Editing a minibinder against a transglutaminase-like protease

The target is a transglutaminase-like putative cysteine protease from Actinomycetes.

Target sequence: MTGFVAEAELADYLGDDEVVDFRNPVVGAVVRELWARHGEGYARAAFEWVRDAVTHSMDAGDRRVTWRASDVVSQGTGLCYAKSHLLVGLLRAKGIPAGLCYQRLADGGGGFVLHGLVGVWVAEEGRWARVDPRGDKPGVLTEYSLGEERIAFAVDAAVGEVDYPTVYASGHPAVVDVLKRSSDCVVLCAGGLPGEL

Starting binder, the first parent sequence: MVLLSHLSPEERRKYYRGEFKEQVKLQWEAAKKRFKLLKEGKSPDDPEVRKAYEREKAITRKLIELRKHFSPSDVRREFGIPV

Co-folded model of the target and the binder:
Amino acid sequence: MTGFVAEAELADYLGDDEVVDFRNPVVGAVVRELWARHGEGYARAAFEWVRDAVTHSMDAGDRRVTWRASDVVSQGTGLCYAKSHLLVGLLRAKGIPAGLCYQRLADGGGGFVLHGLVGVWVAEEGRWARVDPRGDKPGVLTEYSLGEERIAFAVDAAVGEVDYPTVYASGHPAVVDVLKRSSDCVVLCAGGLPGEL
Amino acid sequence: MVLLSHLSPEERRKYYRGEFKEQVKLQWEAAKKRFKLLKEGKSPDDPEVRKAYEREKAITRKLIELRKHFSPSDVRREFGIPV
Repeated sequence: MTGFVAEAELADYLGDDEVVDFRNPVVGAVVRELWARHGEGYARAAFEWVRDAVTHSMDAGDRRVTWRASDVVSQGTGLCYAKSHLLVGLLRAKGIPAGLCYQRLADGGGGFVLHGLVGVWVAEEGRWARVDPRGDKPGVLTEYSLGEERIAFAVDAAVGEVDYPTVYASGHPAVVDVLKRSSDCVVLCAGGLPGEL
Repeated sequence: MVLLSHLSPEERRKYYRGEFKEQVKLQWEAAKKRFKLLKEGKSPDDPEVRKAYEREKAITRKLIELRKHFSPSDVRREFGIPV
């Protein structure tokens, strides 16, 4: 059967760590506000908040490089990876198992770049679904959709693009280590982004 | 004024690429307005931010219809969209 697969036990997709630090008070404040306003609509509201309220760093011309969920809240900006770290934290904070997914996309110059997005556990169906809080960009519309995928990029296998099937319990080191050592997202996006897991 | 029924399939694709490119520019301008408001400290729930976002989404809906005339990789290559 085709689909997305966990690398760990479901409980590991509810935990916090250095990257998905949802127990930080900064993230907690967002959780409380979204829950108070939306209740049962929380997961969709969290998705929409990350998609719309947190700028994509390259789209906004913001040179800061974030990777911690709490820093994404504090700075108000992130690349696809960091925005995904925050959404995973917001989902886990209300007991929704979530993890990190990746795609390998052609970069137009003969190489590849990773795109990061979010895997959400659909308990009633016993499966993972992907959602993509990347944010606004031309020709890209994402929605919180656990049935039919509404993500930023469809892969084109003819040019070597890949949907990686694993749902990671935290940010993959291939991504996180690059973000941690980078201080300028424009430089990073000009050829320094990870190209595969 | 050119009717789409008068164009070859190749010419129709070229027309749609041109229309898509124009709407991309408009969407970028709309997005920059919303980003500016957020950078000035307005909340995402601020009526001015929400109004800007609704305009942005209206253009994006048009882009979604236009992109049906392209492959996904064409969209990324044509416009250099970062991940």

All structures and outcomes here are computed, and none is confirmed by experiment.

1. Is p.Tyr53Arg/p.Phe79Tyr likely to make the binder stickier toward the target? Prediction: Yes, likely stickier. In helix 3, Tyr79 makes a backbone hydrogen bond with target Lys137 and packs against Pro138, where phenylalanine had no steady contact. In helix 2, Arg53 gives up tyrosine's hydrogen bonds to target Asp52 and Asp136 and sits near the like-charged Arg51. Position 79 seems the likelier source of the gain. Both edits enter the parent sequence.

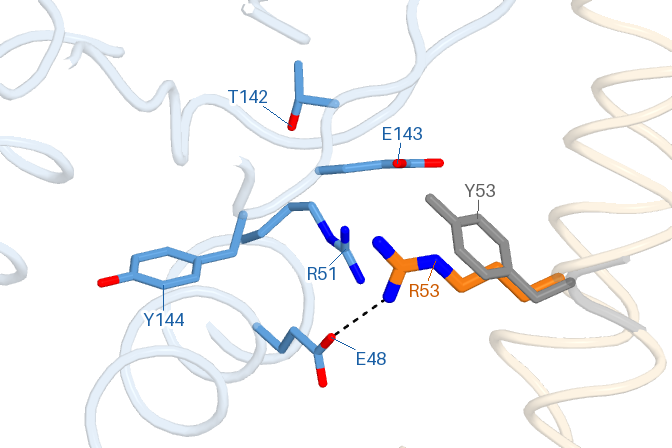
Position 53 under p.Tyr53Arg, near target Glu48, Arg51 and Glu143, with the old side chain gray, the new one orange and target residues blue. Dashes in these pictures mark polar contacts in a single prediction; the text goes by what most predictions agree on, which may be fewer bonds.

2. If p.Arg53Trp/p.Arg77Gln/p.Ile81Tyr/p.Val83Phe is introduced, what happens to binding? Prediction: Binding decreases sharply, and the model cannot place the binder reliably. The terminal Val83 had rested against target Met58, Val113 and Leu193, with backbone hydrogen bonds to His56 and Arg134. Aromatic rings at 81 and 83 may crowd this site, though any of the four edits could contribute.

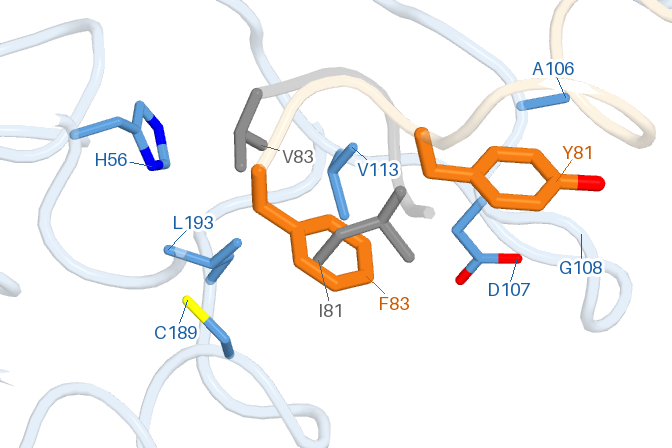
Edits p.Val83Phe/p.Ile81Tyr beside target His56, Val113, Cys189 and Leu193.

3. What does p.Leu38Glu/p.Glu56Thr do to the binder's affinity? Prediction: Lowers it. Thr56 removes a like-charge pairing with target Asp136 but loses glutamate's packing against Leu141. Position 38 in helix 1 grazes target Asp52 either way, now with an acid. Lost packing and new repulsion may outweigh the relief, so the parent sequence stays.

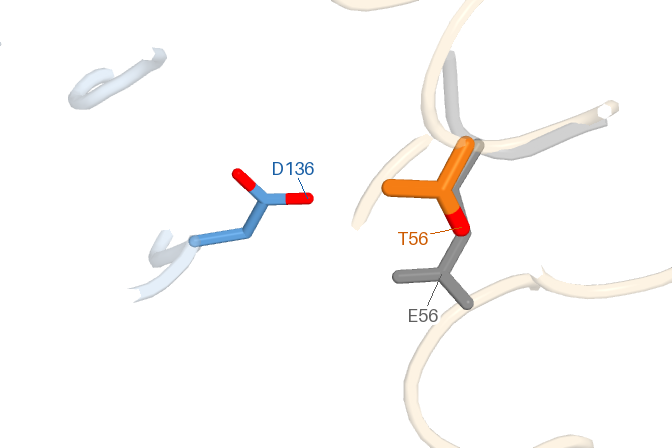
Edit p.Glu56Thr near target Asp136.

4. Which label fits p.Phe35Ile/p.Ile81Pro: beneficial, detrimental or neutral? Prediction: Strongly detrimental, with no dependable binding arrangement. Binder Phe35 in helix 1 had only brushed target Asp52 and Asp136, and Ile81 in the tail had similarly light contacts, including Lys137. These contacts do not explain so large a drop.

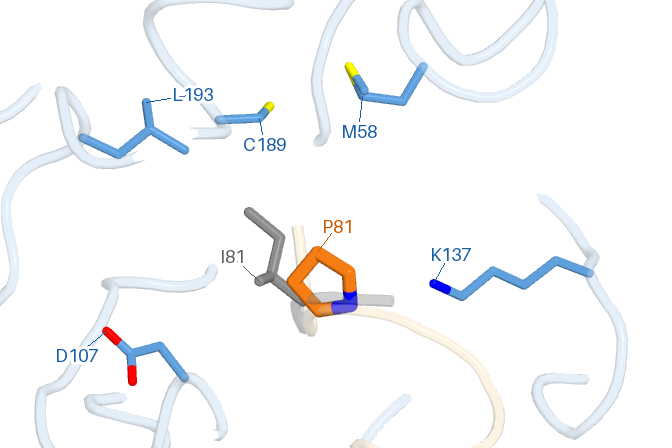
Edit p.Ile81Pro among target Met58, Asp107, Lys137 and Leu193.

5. Is p.Ile64Phe better, worse or the same as the parent sequence for binding? Prediction: Better. Isoleucine in helix 2 hardly reached target Arg150, whereas phenylalanine lies against Leu141, Thr142 and Arg150. Binder Leu63 also meets target Leu141, and binder Arg67 gains a hydrogen bond to the target's Ile151 backbone. The larger ring probably covers surface that isoleucine left exposed. Phe64 is kept.

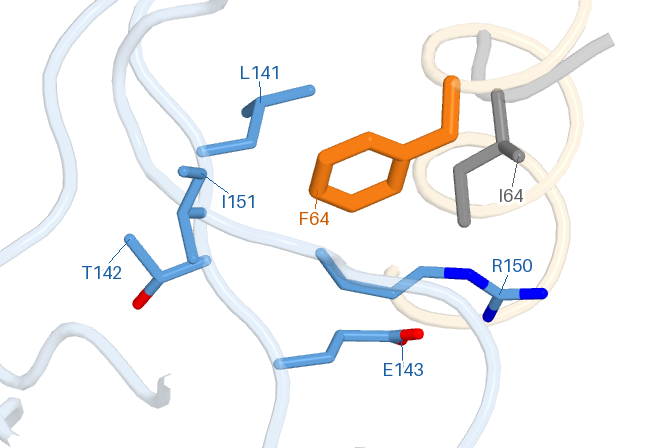
Edit p.Ile64Phe beside target Leu141, Thr142 and Arg150.

6. Is p.Glu56Lys/p.Phe64Ala/p.Tyr79Arg harmful or helpful to the complex? Prediction: Very harmful, leaving the binder's placement uncertain. Lys56 might suit target Asp136, but Ala64 removes the ring that covered target Leu141, and Arg79 puts a charge where tyrosine met target Pro138 and Gly139. Losing both packing groups plausibly dominates.

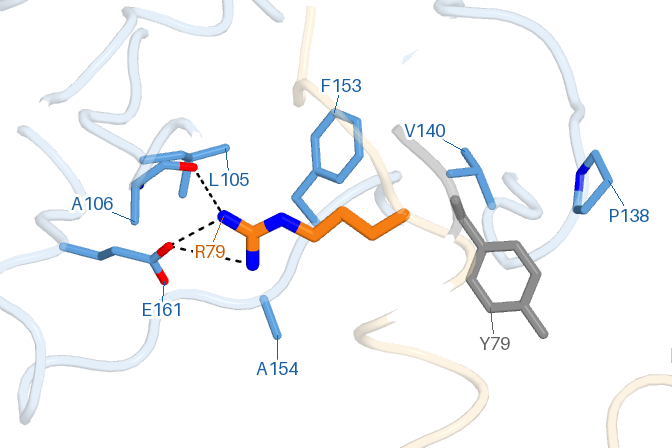
Edit p.Tyr79Arg near target Pro138, Val140 and Phe153.

7. Is p.Lys68Glu/p.Ser73Gly likely to make the binder stickier? Prediction: No, likely far less sticky. Position 68 loses its salt bridge to target Glu148, and position 73 its hydrogen bond to target Asp156. Binder Arg67 also releases the target backbone. This acidic region seems to prefer a positive charge or a hydrogen-bond donor, and glycine may loosen helix 3.

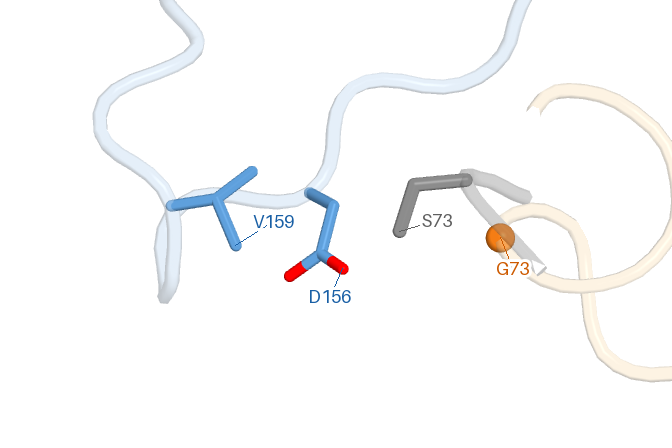
Edit p.Ser73Gly near target Asp156 and Val159.

8. What happens to binding with p.Arg53Gln/p.Phe64Gln? Prediction: Binding decreases steeply. Gln53 removes the like charge near target Arg51 but only skims Glu48. Gln64 makes just a faint contact with target Arg150, and binder Thr60 and Leu63 come away from target Leu141. A polar amide seems a poor substitute for the ring at 64.

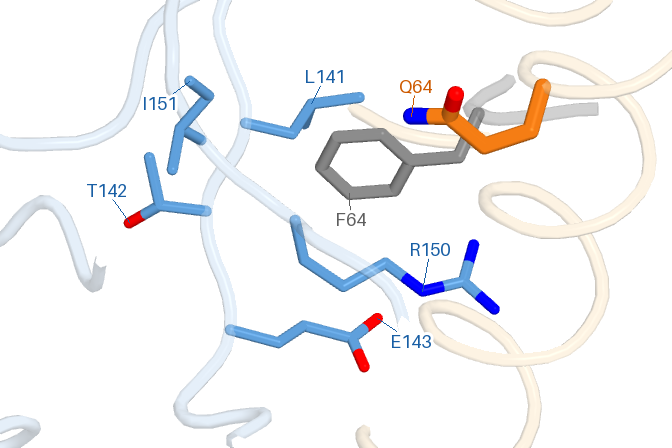
Edit p.Phe64Gln beside target Leu141, Thr142 and Arg150.

9. What does p.Arg34Glu/p.Arg67Phe/p.Ser73Glu do to affinity? Prediction: Lowers it greatly, and no credible docking emerges. Binder Arg34 had paired with target Asp52, and Ser73 with target Asp156, so both glutamates would face acids. Phe67 cannot replace arginine's hydrogen bonds to the target backbone at Ile151 and Ala152. Each edit could be costly.

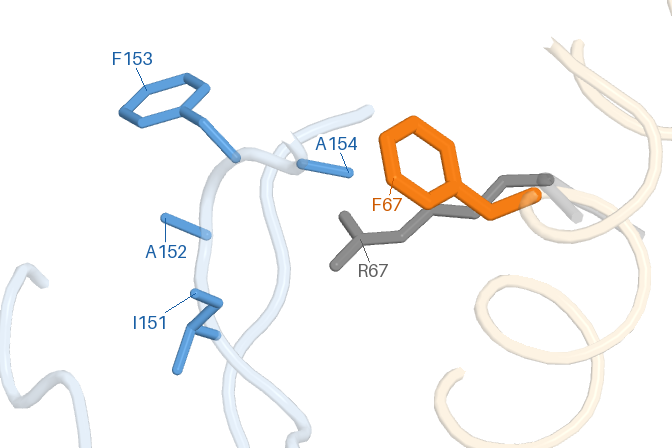
Edit p.Arg67Phe near target Ile151, Ala152 and Phe153.

10. Is p.Thr60Asn/p.Arg76His/p.Ile81Pro beneficial, detrimental or neutral? Prediction: Beneficial. Asn60 in helix 2 adds a hydrogen bond to target Glu143. His76 in helix 3 trades a salt bridge with target Glu161 for a hydrogen bond and leans on Phe153. Pro81 makes a backbone hydrogen bond with target Lys137. All three are kept. Proline is therefore tolerated here, which points to Ile35 or the different background in mutant 4.

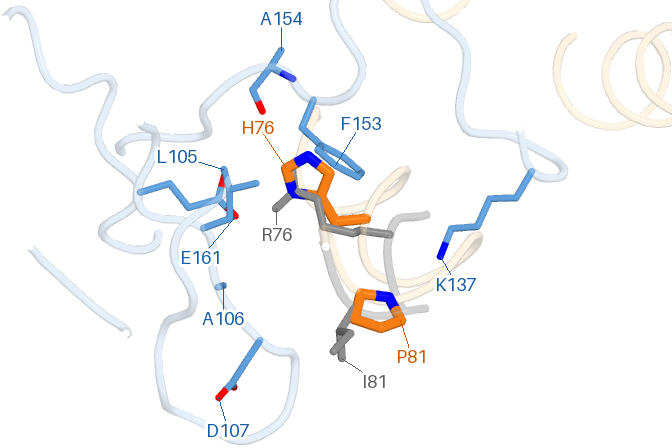
Edits p.Arg76His/p.Ile81Pro near target Lys137, Phe153 and Glu161.

11. Does p.Arg34Met/p.Asn60Ser/p.Val83Leu bind better, worse or the same? Prediction: Much worse. Met34 loses the salt bridge to target Asp52, and Ser60 the hydrogen bond to target Glu143. Leu83 keeps target Val113 and Arg134 but loses His56 and Leu193, perhaps because it is longer than valine. The three effects cannot be separated, and none of the edits is retained.

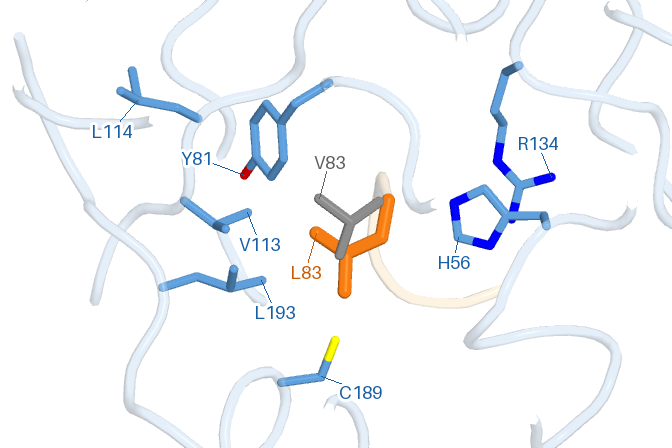
Edit p.Val83Leu among target His56, Val113, Arg134 and Cys189.

12. Does p.Glu56Lys/p.Glu65Lys/p.His76Phe/p.Arg77Trp harm or help the complex? Prediction: It harms it badly, and the model settles on no trustworthy complex. The lysines replace acids near target Asp136 and Glu148, which looks favorable. However, Phe76 cannot make histidine's hydrogen bonds to target Ala154 and Glu161, and Trp77 adds bulk where arginine had no lasting contact. Helix 3 may be the source of the loss.

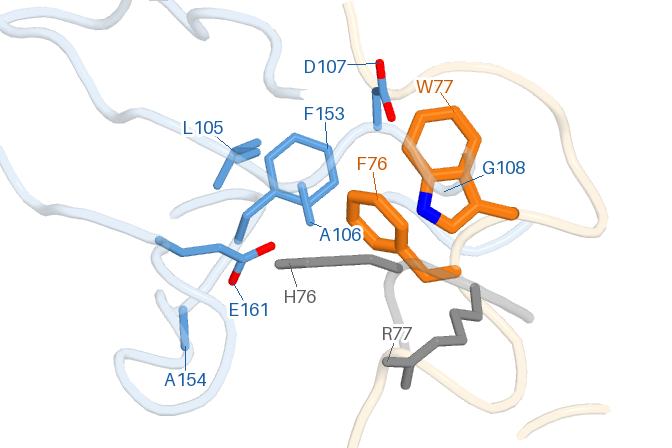
Edits p.His76Phe/p.Arg77Trp near target Phe153, Ala154 and Glu161.

13. Is p.Arg67Glu likely to make the binder stickier? Prediction: No, likely much less sticky. This single edit in helix 2 removes the hydrogen bonds to the target backbone at Ile151 and Ala152, and glutamate finds no stable partner. Backbone carbonyls probably need a donor here, which neither glutamate nor the phenylalanine of mutant 9 supplies.

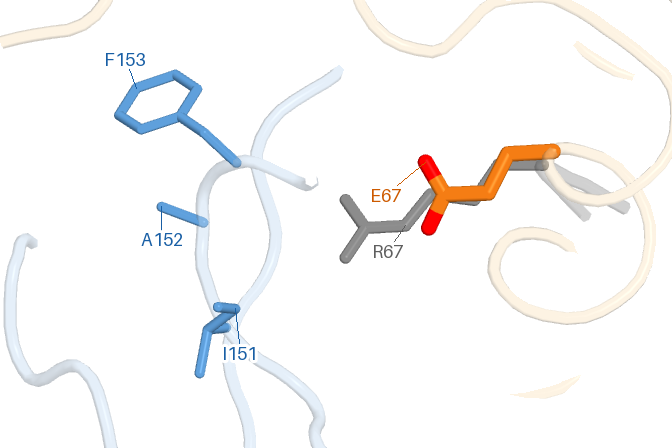
Edit p.Arg67Glu beside target Ile151, Ala152 and Phe153.

14. If p.Gln23Tyr/p.Leu63Ile is introduced, what happens to binding? Prediction: Binding increases. Position 23 in helix 1 stays clear of the target, and Ile63 meets target Leu141 just as leucine did, so direct contacts do not explain the gain. A subtle repositioning may, since binder Arg34 and Phe35 now reach target Asp136, and binder Leu38 reaches target Asp52. Both edits carry forward.

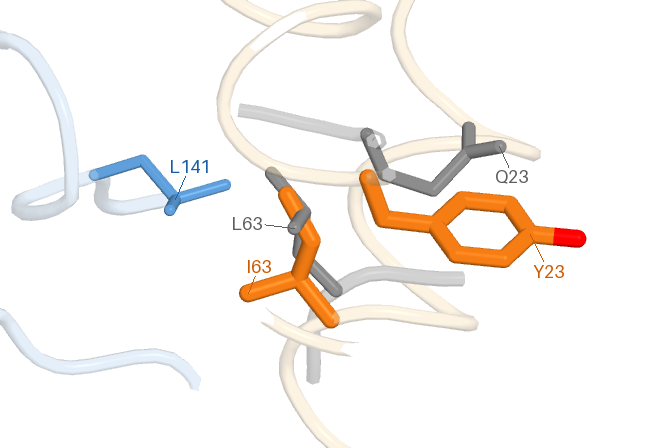
Edits p.Leu63Ile/p.Gln23Tyr, shown with target Leu141.

15. What does p.Ser43Val/p.Gly80Tyr do to affinity? Prediction: Nothing meaningful; affinity holds steady. Loop residue 43 loses a glancing contact with target Arg37, while Tyr80 in the tail spreads over target Ala106, Asp107 and Gly108. Extra contact need not improve a prediction, and the parent sequence is unchanged.

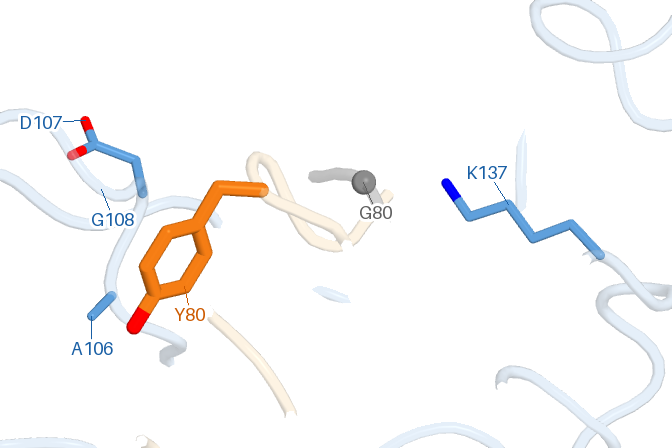
Edit p.Gly80Tyr near target Ala106, Asp107 and Gly108.

16. Which label fits p.Val24Ala/p.Gln27Tyr/p.Asp45Glu/p.Tyr79Met: beneficial, detrimental or neutral? Prediction: Beneficial, with the binder shifting on the target. Tyr27 in helix 1 hydrogen-bonds to the target's Asp136 backbone and covers Lys137 and Pro138, where glutamine only grazed Leu141. Ala24 keeps target Pro138, Met79 keeps Lys137 and Gly139, and Glu45 touches target Arg37 without aspartate's salt bridge. Binder Phe20 also reaches target Pro138, so closer enclosure of this loop may outweigh the lost charge pairs. All four edits are kept.

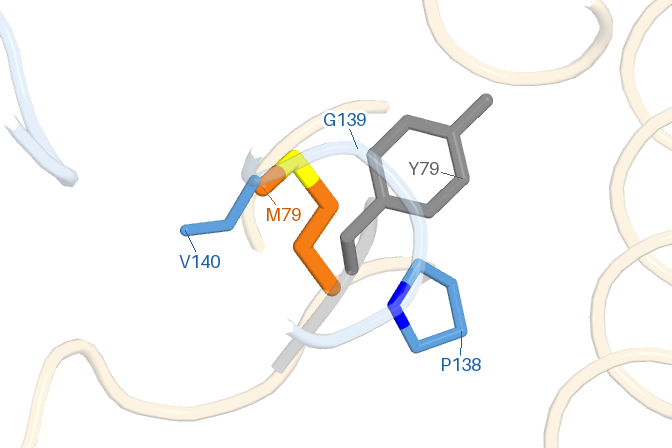
Edit p.Tyr79Met beside target Pro138, Gly139 and Val140.

17. Is p.Tyr27Phe/p.Pro44Ile/p.Asn60Ser/p.His76Arg better, worse or the same for binding? Prediction: Better. Phe27 loses its hydrogen bond but packs along target Asp136 to Pro138. Loop residue Ile44 extends proline's contact with target Ala53 to Trp49 and Asp52. Ser60 retains target Leu141 while dropping asparagine's hydrogen bonds to the loop backbone, and Arg76 restores the salt bridge to target Glu161. The new packing and charge pair may compensate, and Ser60, also present in mutant 11, is tolerated here. All four are kept.

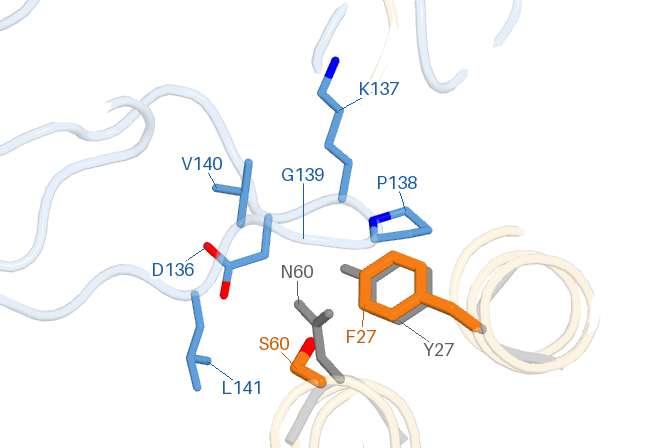
Edits p.Asn60Ser/p.Tyr27Phe along the target loop from Asp136 to Leu141.

Mutant 17 is the best design overall, with a confidently modelled interface and far better predicted binding than the start: MVLLSHLSPEERRKYYRGEFKEYAKLFWEAAKKRFKLLKEGKSIEDPEVRKAREREKAISRKIFELRKHFSPSDVRREMGPPV

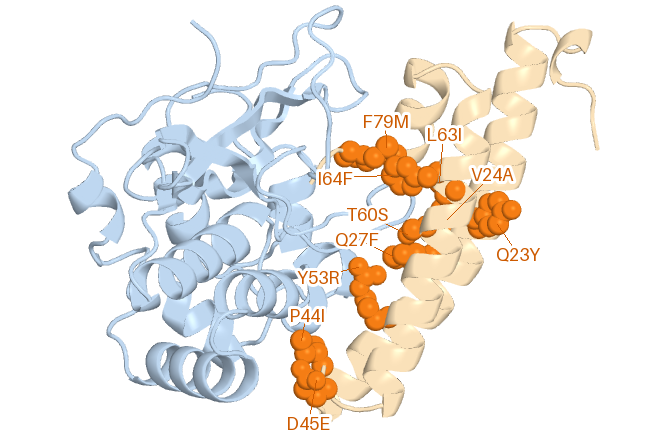
The whole final complex, with the target pale blue, the binder pale orange and side chains that differ from the start as orange spheres.

What does this target want from a binder? The predictions favor enclosing its Asp136 to Leu141 loop with mostly nonpolar side chains: binder Phe20, Ala24, Phe27, Trp28, Ile63, Phe64 and Met79. The aromatic ring at 64 and the hydrogen-bonding arginine at 67 have the clearest support, since each was tested by a single edit.

Around that center, the predictions favor binder Phe35 and Ile44 against the target's Trp49 to Ala60 stretch, arginines at 34 and 53 near target Asp52, and a donor such as arginine or histidine at 76 for target Glu161. The compact Pro81, Pro82 and Val83 tail makes backbone hydrogen bonds with target Lys137 and Arg134 and packs near Val113 and Leu193.

The predictions argue against glutamate at 67 and, less certainly because the edits came in groups, against acids at 34, 38, 68 or 73, a small or polar residue at 64, and anything larger than valine at 83.